A helical minibinder against bacteriohemerythrin

The target, a bacterial protein of the hemerythrin family, has the sequence: MQQKYINWDEKFSVHVEIIDSQHKKLFESINTLLQLMEKEIIIEDLEEILDDMFDYFDYHFSSEEKLIKKHPEFEHHRQRHLEFINNVKEYNNKFLAKDPEIIAEKMFVFLSEWLQNHILREDRYSFDYLQKHNLLKDEA

The starting design, a minibinder of 70 residues, has the sequence: NLEAQHHFMMMKIFDAEEKVGFLNFVVKLFKSSVSEGDKEKLKIAEEILEEIAVIQEKLASIREKIEKLQ

The two are predicted to dock like this:
């Protein structure tokens, strides 16, 4: 099955410019996996791309967590970020040397679905709640 | 209050959907690593993926119903 690039559009907006910008960069990073898969995969390039992407996820989660700190379910949201990134890194490390083309394909599909769903569901509900209760302005 | 309880329910169903999605990913990786000659492991992995798909469909139905409680 041929994979398609993922495209950011306004339905993914959480109405916070810095976070929307970081989500766009994550879309671009995930699409780089697909670009890499369109040619012969060099393991070192794949490893570097995935490591950089996971580092950017960590950076992005940290930025998001600073903004959502007053949310009643903040600790649960933070724990989901930690579980996601640690699990993905662990499984990537386990399978990367065995078959880089398989890990690249499965990782692209998983990350693209996870990111889009996470933004549309948990992120949007969290930021909507914070905005409705005037809890985002404390950082300004 | 009811808004906070509704938000809590939404967060819980999202969490369940994410965990099942990650399990789906792990099973797909396992299946891809299994030798084509190991037909028993391939069949079991396929059965697990089929059951996960049913669970995902039911979780989506539950999420839609929780959204209607809003």
């Amino acid at each position: 099955m041929q994979q398609k690039y993922i495209n950011w559009d306004e339905k993914f907006s959480v109405h916070v410019e810095i976070i929307d910008s970081q989500h766009k960069k994550l879309f671009e990073s995930i699409n780089t996996l697909l670009q890499l898969m369109e040619k012969e995969i060099i393991i070192e390039d794949l490893e570097e791309i995935l490591d950089d992407m996971f580092d950017y996820f960590d950076y992005h989660f940290s930025s998001e967590e600073k903004l959502i700190k007053k949310h009643p379910e903040f600790e649960h949201h933070r724990q989901r970020h930690l579980e996601f990134i640690n699990n993905v890194k662990e499984y990537n490390n386990k399978f990367l040397a065995k078959d880089p083309e398989i890990i690249a394909e499965k990782m692209f599909v998983f990350l693209s679905e996870w990111l889009q769903n996470h933004i549309l569901r948990e992120d949007r509900y969290s930021f909507d709640y914070l905005q409705k209760h005037n809890l985002l302005k404390d950082e300004a | 209050n009811l808004e906070a309880q509704h938000h809590f329910m939404m967060m819980k169903i999202f969490d369940a959907e994410e965990k099942v999605g990650f399990l789906n990913f792990v099973v797909k990786l396992f299946k891809s690593s299994v030798s084509e000659g190991d037909k028993e492991k391939l069949k079991i992995a396929e059965e697990i993926l089929e059951e996960i798909a049913v669970i995902q469909e039911k979780l989506a139905s539950i999420r839609e119903k929780i959204e209607k409680l809003q």

All structures and outcomes here come from prediction, and none from experiment. The binder lays its first helix along a mostly helical face of the target. At one end, binder His7, Met10, Met11 and Phe14 gather around target Tyr125. The middle of the site is charged, with target Arg80, Glu83, Arg121 and Glu122. At the other end, binder Phe22, Phe25, Val26 and Leu29 meet a largely hydrophobic patch that includes target Tyr91, Phe95, Ile103, Met107 and Phe110. Throughout, residues numbered above 70 belong to the target and the rest to the binder. Each design is made from, and compared with, the best so far, called the working design.

The double substitution E3W/F8N leaves predicted affinity about the same. Trp3 gives up the salt bridge from Glu3 to target Lys132 and rests against Tyr129, while Asn8 lets go of target Glu73. The changes may offset one another, or both positions may matter little. The starting sequence remains the working design.

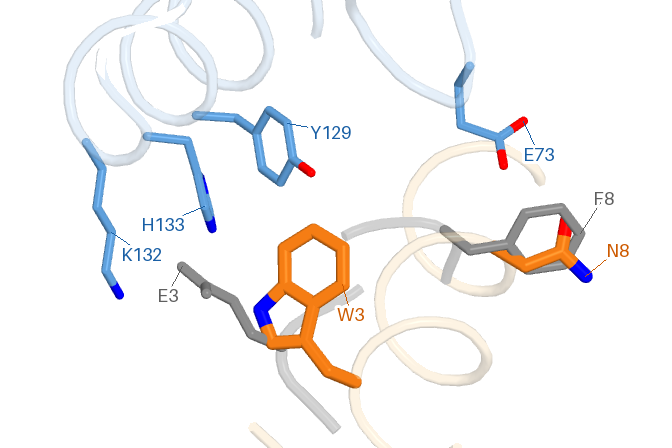
E3W/F8N near target Glu73, Tyr129, Lys132 and His133, with old side chains in gray, new ones in orange and target residues in blue. Only one of the repeated predictions is pictured each time, with dashes for its possible hydrogen bonds; the discussion ignores those that don't recur across predictions.

E18D is favored by the calculation. Glu18 touches target Trp114 and hydrogen-bonds to His118, but lies near the negative charge of Glu122. Asp18, shorter by a methylene, contacts Arg80 and hydrogen-bonds to Trp114 instead, probably easing the repulsion. Further along, binder His6 and His7 gain hydrogen bonds to Tyr125, although the Glu3 salt bridge and the contact with His71 lapse. Asp18 is carried forward.

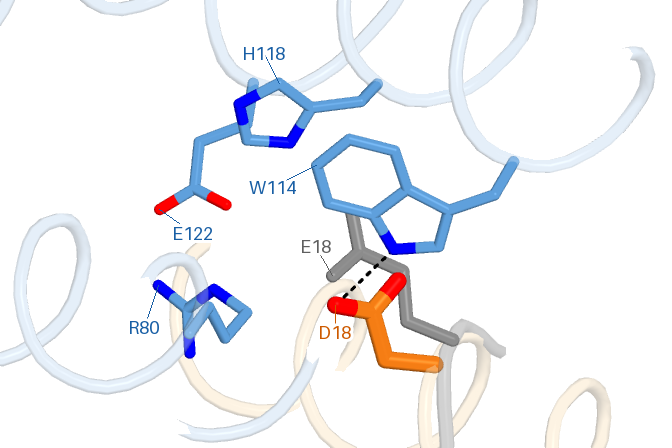
E18D with target Arg80, Trp114, His118 and Glu122.

With H7Y/R63F, predicted affinity is much lower, and the binder can no longer be placed reliably. His7 had hydrogen-bonded to target Tyr125, and Arg63, on the second helix, had lain against the similarly charged Arg121. The larger ring of Tyr7 may not fit, but the two effects cannot be separated.

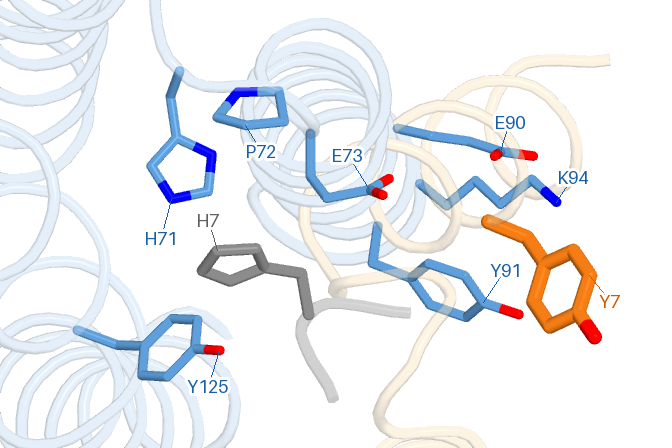
H7Y laid onto the earlier design's pose, with target His71, Pro72, Glu73 and Tyr125.

M11S is predicted to be helpful. Met11 lies against target Glu73, His76 and Tyr125, with a backbone hydrogen bond to Arg80. Ser11 keeps that bond and adds hydrogen bonds to Glu73 and Arg80. A small hydroxyl appears compatible with these charged neighbors, and Ser11 joins Asp18 in the working design.

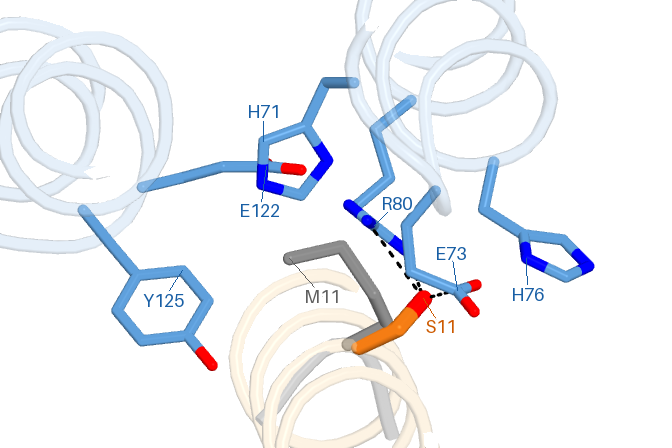
M11S with target Glu73, His76, Arg80 and Tyr125.

The calculation strongly disfavors S11P/V26W. Pro11 loses the serine's side-chain hydrogen bonds and, lacking an amide hydrogen, may distort the helix. Trp26 reaches beyond the valine's partner, target Tyr91, to Glu90, Lys94 and Phe95, while binder Asp15 loses its salt bridge to Arg80. The wider contact does not rescue the pair, and either substitution could be responsible.

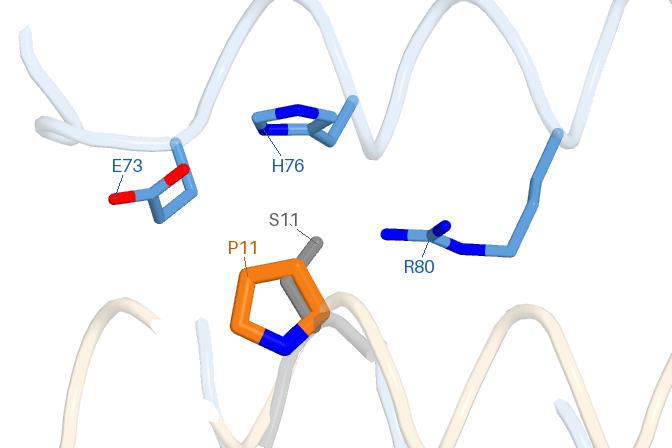
S11P with target Glu73, His76 and Arg80.

F25Y has a negative predicted effect. Phe25 sits among target Tyr91, Lys106, Met107 and Phe110. Tyr25 keeps all but Tyr91, and at the other end of the helix His6 loses its hold on Tyr125. The added hydroxyl finds no hydrogen-bond partner on the target, which suggests a poor match to this mostly nonpolar pocket.

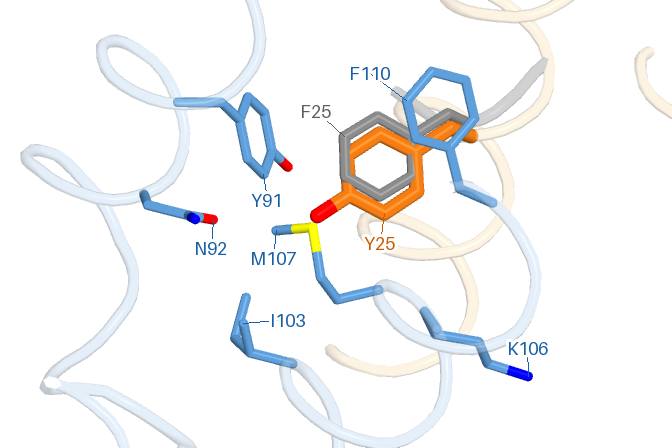
F25Y with target Tyr91, Lys106, Met107 and Phe110.

M10Q is far inferior by the score. Both methionine and glutamine lie against target Tyr125, so the contacts do not explain the loss. One possibility is that a flexible, nonpolar thioether suits the aromatic ring better than an amide, which is costly to strip of water.

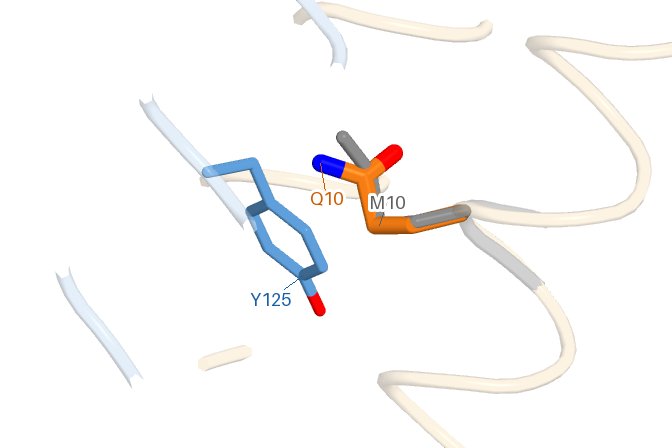
M10Q beside target Tyr125.

H7Q/F14D is predicted to be very harmful, and no dependable binding arrangement emerges. In the working design, His7 touches target His71, Pro72, Tyr125 and Tyr129, and Phe14 sits among Arg80, Arg121, Glu122 and Tyr125. Both rings are replaced together, so this design alone cannot apportion the loss.

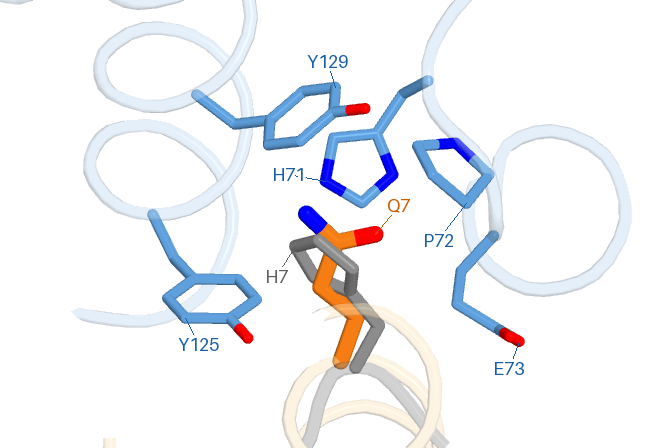
H7Q laid onto the earlier design's pose, with target His71, Pro72, Tyr125 and Tyr129.

For G21D/L29E, predicted affinity falls steeply. Where Gly21 only grazed target Phe110, Asp21 hydrogen-bonds to Asn117 and forms a salt bridge with Arg121. Glu29 pairs with Lys106 but gives up the leucine's contacts with Phe95 and Ile103. The new ion pairs may not repay the cost of bringing charge to a hydrophobic patch, though neither substitution is isolated.

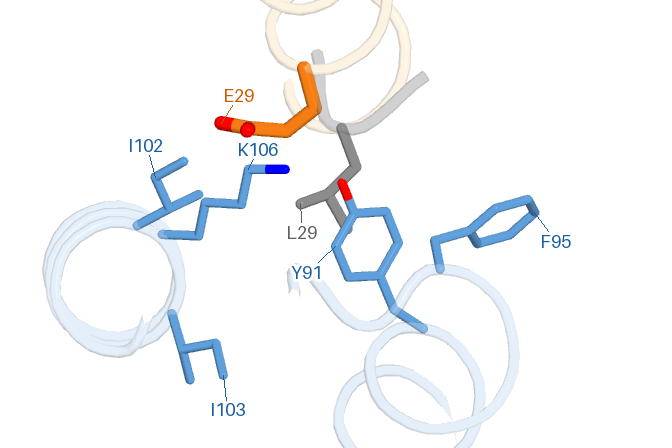
L29E with target Tyr91, Phe95, Ile103 and Lys106.

F8A/E17D is also heavily disfavored by the calculation. Phe8 had only brushed target Glu73, and Asp17 retains the salt bridge to Arg121, so the local contacts explain little. Elsewhere, binder Asp15 approaches the negative Glu122 and His6 leaves Tyr125. The helix may be shifting, and aspartate also supports a helix less well than glutamate.

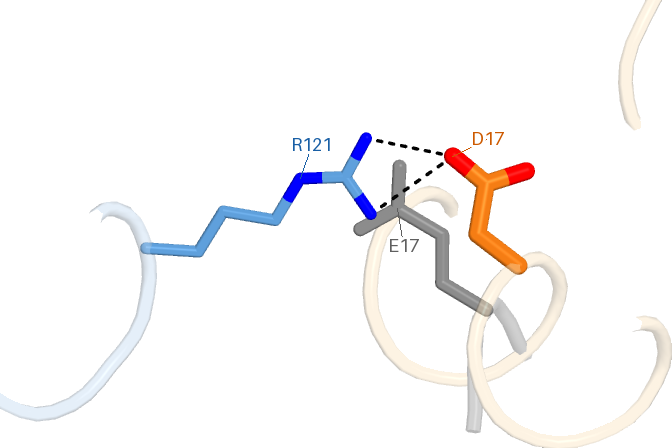
E17D beside target Arg121.

E3P/F25Y is inferior by the score. Pro3 loses the glutamate's contact with target Tyr129, and Tyr25 again loses Tyr91. Since F25Y is unfavorable by itself, the proline need not be contributing to the decline.

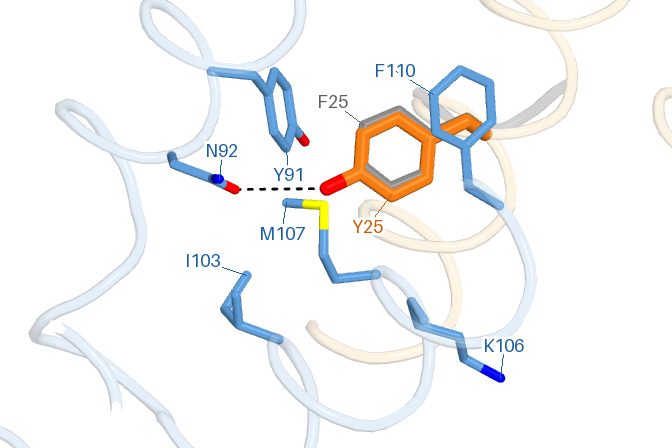
F25Y with target Tyr91, Ile103, Lys106, Met107 and Phe110.

D18W lowers predicted affinity. The indole spreads across target Phe84, Phe110 and Trp114 and hydrogen-bonds to Glu83, but the aspartate's contact with Arg80 and its hydrogen bond to Trp114 are gone. Taken with the result for glutamate, this suggests that a short acid fits here better than a longer or bulkier group.

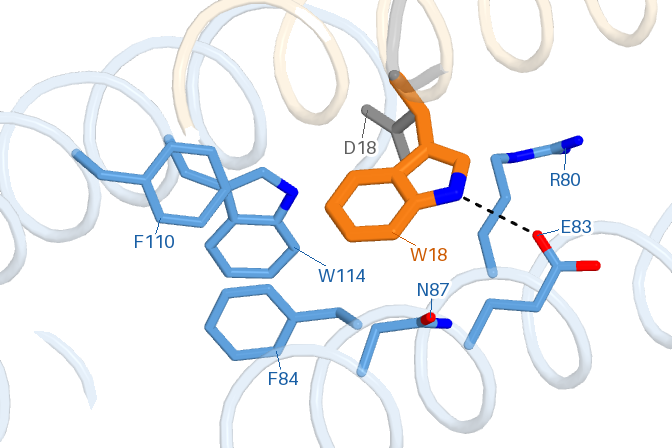
D18W with target Arg80, Glu83, Phe84, Phe110 and Trp114.

The predicted effect of H7N/F8K is positive. Asn7 keeps the histidine's hydrogen bond to target Tyr125 and its contact with Tyr129, while withdrawing from His71 and Pro72. Lys8, like the phenylalanine, only skims Glu73. A compact polar group at 7, or a positive charge in place of a little-used aromatic ring at 8, could account for the gain. Both enter the working design, alongside Ser11 and Asp18.

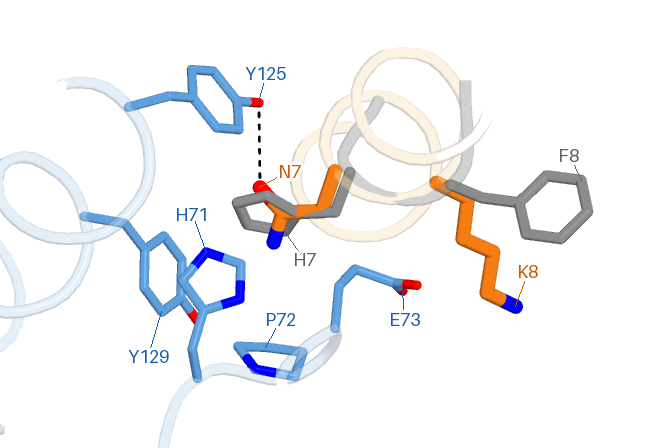
H7N/F8K with target His71, Pro72, Glu73, Tyr125 and Tyr129.

M10W/F25L is strongly disfavored by the calculation. Trp10 still touches target Tyr125, but binder His6 loses that residue and Asn7 loses Tyr129, as though the indole were crowding them. Leu25 keeps Lys106 and Phe110 but no longer reaches Tyr91 or Met107. Both ends of the interface are disturbed at once.

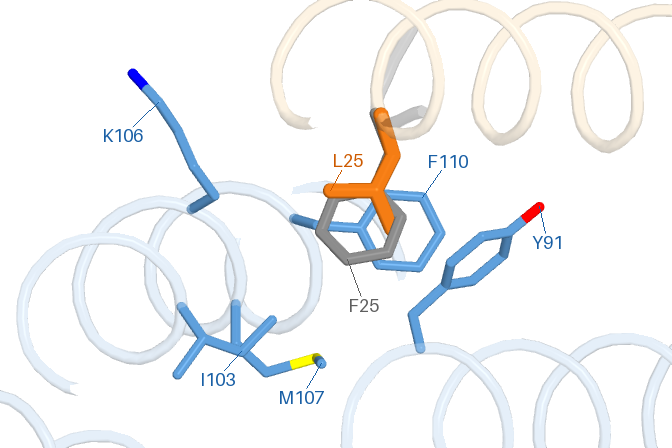
F25L with target Tyr91, Lys106, Met107 and Phe110.

F14D on its own gives much lower predicted affinity and leaves the binder's position uncertain. The phenyl ring had lain against target Tyr125 and the long side chains of Arg80, Arg121 and Glu122. Aspartate cannot fill that space and would bring negative charge toward Glu122. This substitution is probably enough to explain the H7Q/F14D result, leaving the effect of Gln7 unknown.

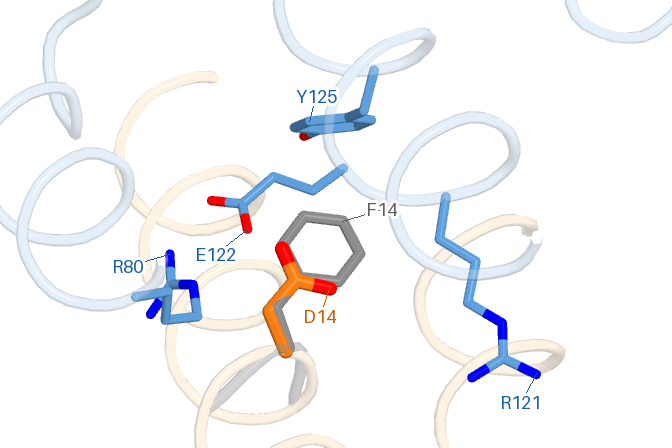
F14D laid onto the earlier design's pose, with target Arg80, Arg121, Glu122 and Tyr125.

G21V is predicted to be harmful. Val21 makes fuller contact with target Phe110 than glycine does and reaches Glu113, yet binder Glu3 loses its salt bridge to Lys132 and His6 parts from Tyr125. A side chain here may act as a wedge that moves the distant end of the helix.

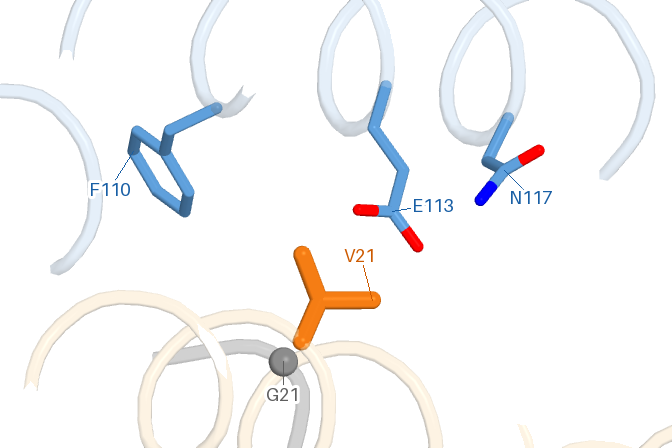
G21V with target Phe110, Glu113 and Asn117.

By the score, F25L alone is inferior. Leu25 holds target Tyr91, Lys106 and Phe110 but falls short of Met107, so it seems to fill the pocket less completely than phenylalanine. The decline is smaller than for M10W/F25L, which implies that Trp10 adds a penalty in that pair.

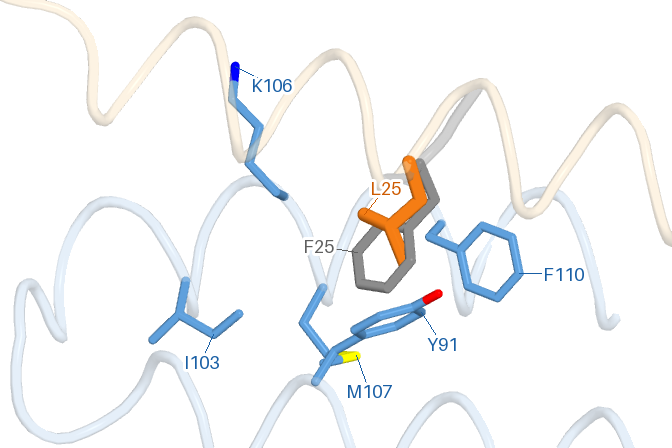
F25L with target Tyr91, Lys106, Met107 and Phe110.

The reversion S11M is predicted to be harmless, with no clear gain either. Met11 trades the serine's hydrogen bonds to target Arg80 for contacts with His76 and Tyr125. The earlier advantage of serine therefore seems to depend on context, perhaps on the neighbors at 7 and 8, which have since changed. Ser11 stays.

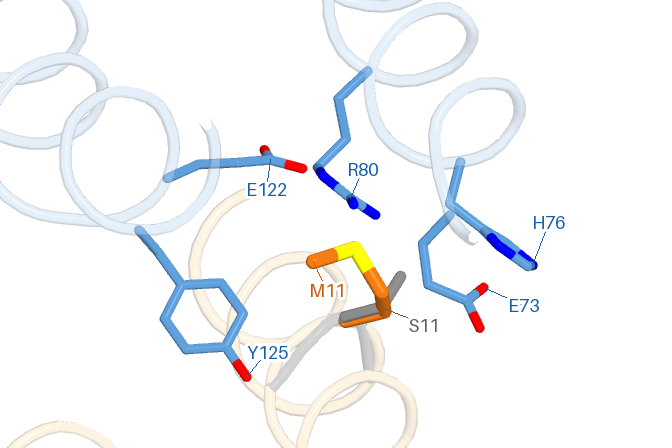
S11M with target Glu73, His76, Arg80 and Tyr125.

F14I has a large negative predicted effect. Ile14 keeps target Arg80 and Glu122 but loses Arg121 and Tyr125. Binder Asp18 also loses Arg80 and Trp114 and ends up near Glu122. Hydrophobicity alone appears insufficient at 14, where the flat ring may both span the site and keep its neighbor in position.

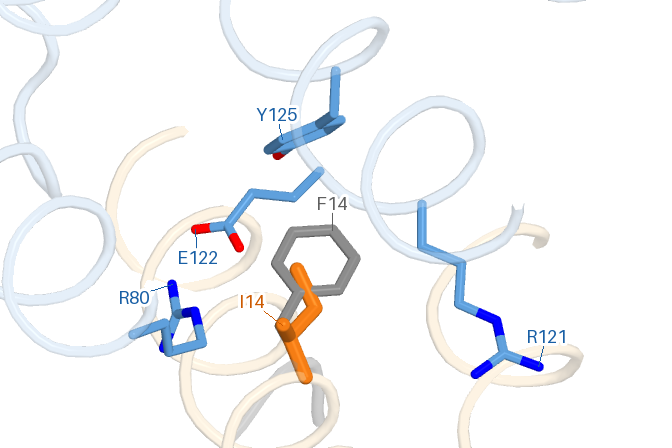
F14I with target Arg80, Arg121, Glu122 and Tyr125.

The best design overall carries H7N/F8K/M11S/E18D. Its modelled interface is confident, and its predicted affinity is far higher than that of the start.

Its sequence is: NLEAQHNKMMSKIFDAEDKVGFLNFVVKLFKSSVSEGDKEKLKIAEEILEEIAVIQEKLASIREKIEKLQ

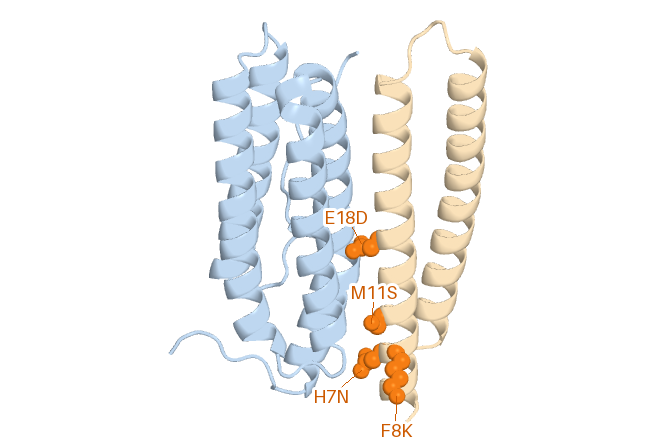
The final complex, with the target in pale blue, the binder in pale orange and the side chains that differ from the start as orange spheres.

For this target, the predictions favor a helix with phenylalanine at two anchor points. Phe14 lies among target Arg80, Arg121, Glu122 and Tyr125, and Phe25 among Tyr91, Lys106, Met107 and Phe110. Met10 against Tyr125 is preferred to either an amide or a bulky indole. Binder Phe22, Val26 and Leu29 complete the hydrophobic contact, although none is varied alone.

Between and beside the anchors, the predictions favor small side chains: Asp18 by target Arg80 and Trp114, glycine at 21, and Asn7 hydrogen-bonded to Tyr125, the last supported only in combination with Lys8. Position 11 accepts serine or methionine, and Glu17 supplies a salt bridge to Arg121. The calculations argue against replacing either anchor ring and against added bulk at 18 or 21. With less certainty, they also argue against proline within the helix and charge at 29. New contacts alone are a poor guide, since several designs gain them and still fall in predicted affinity.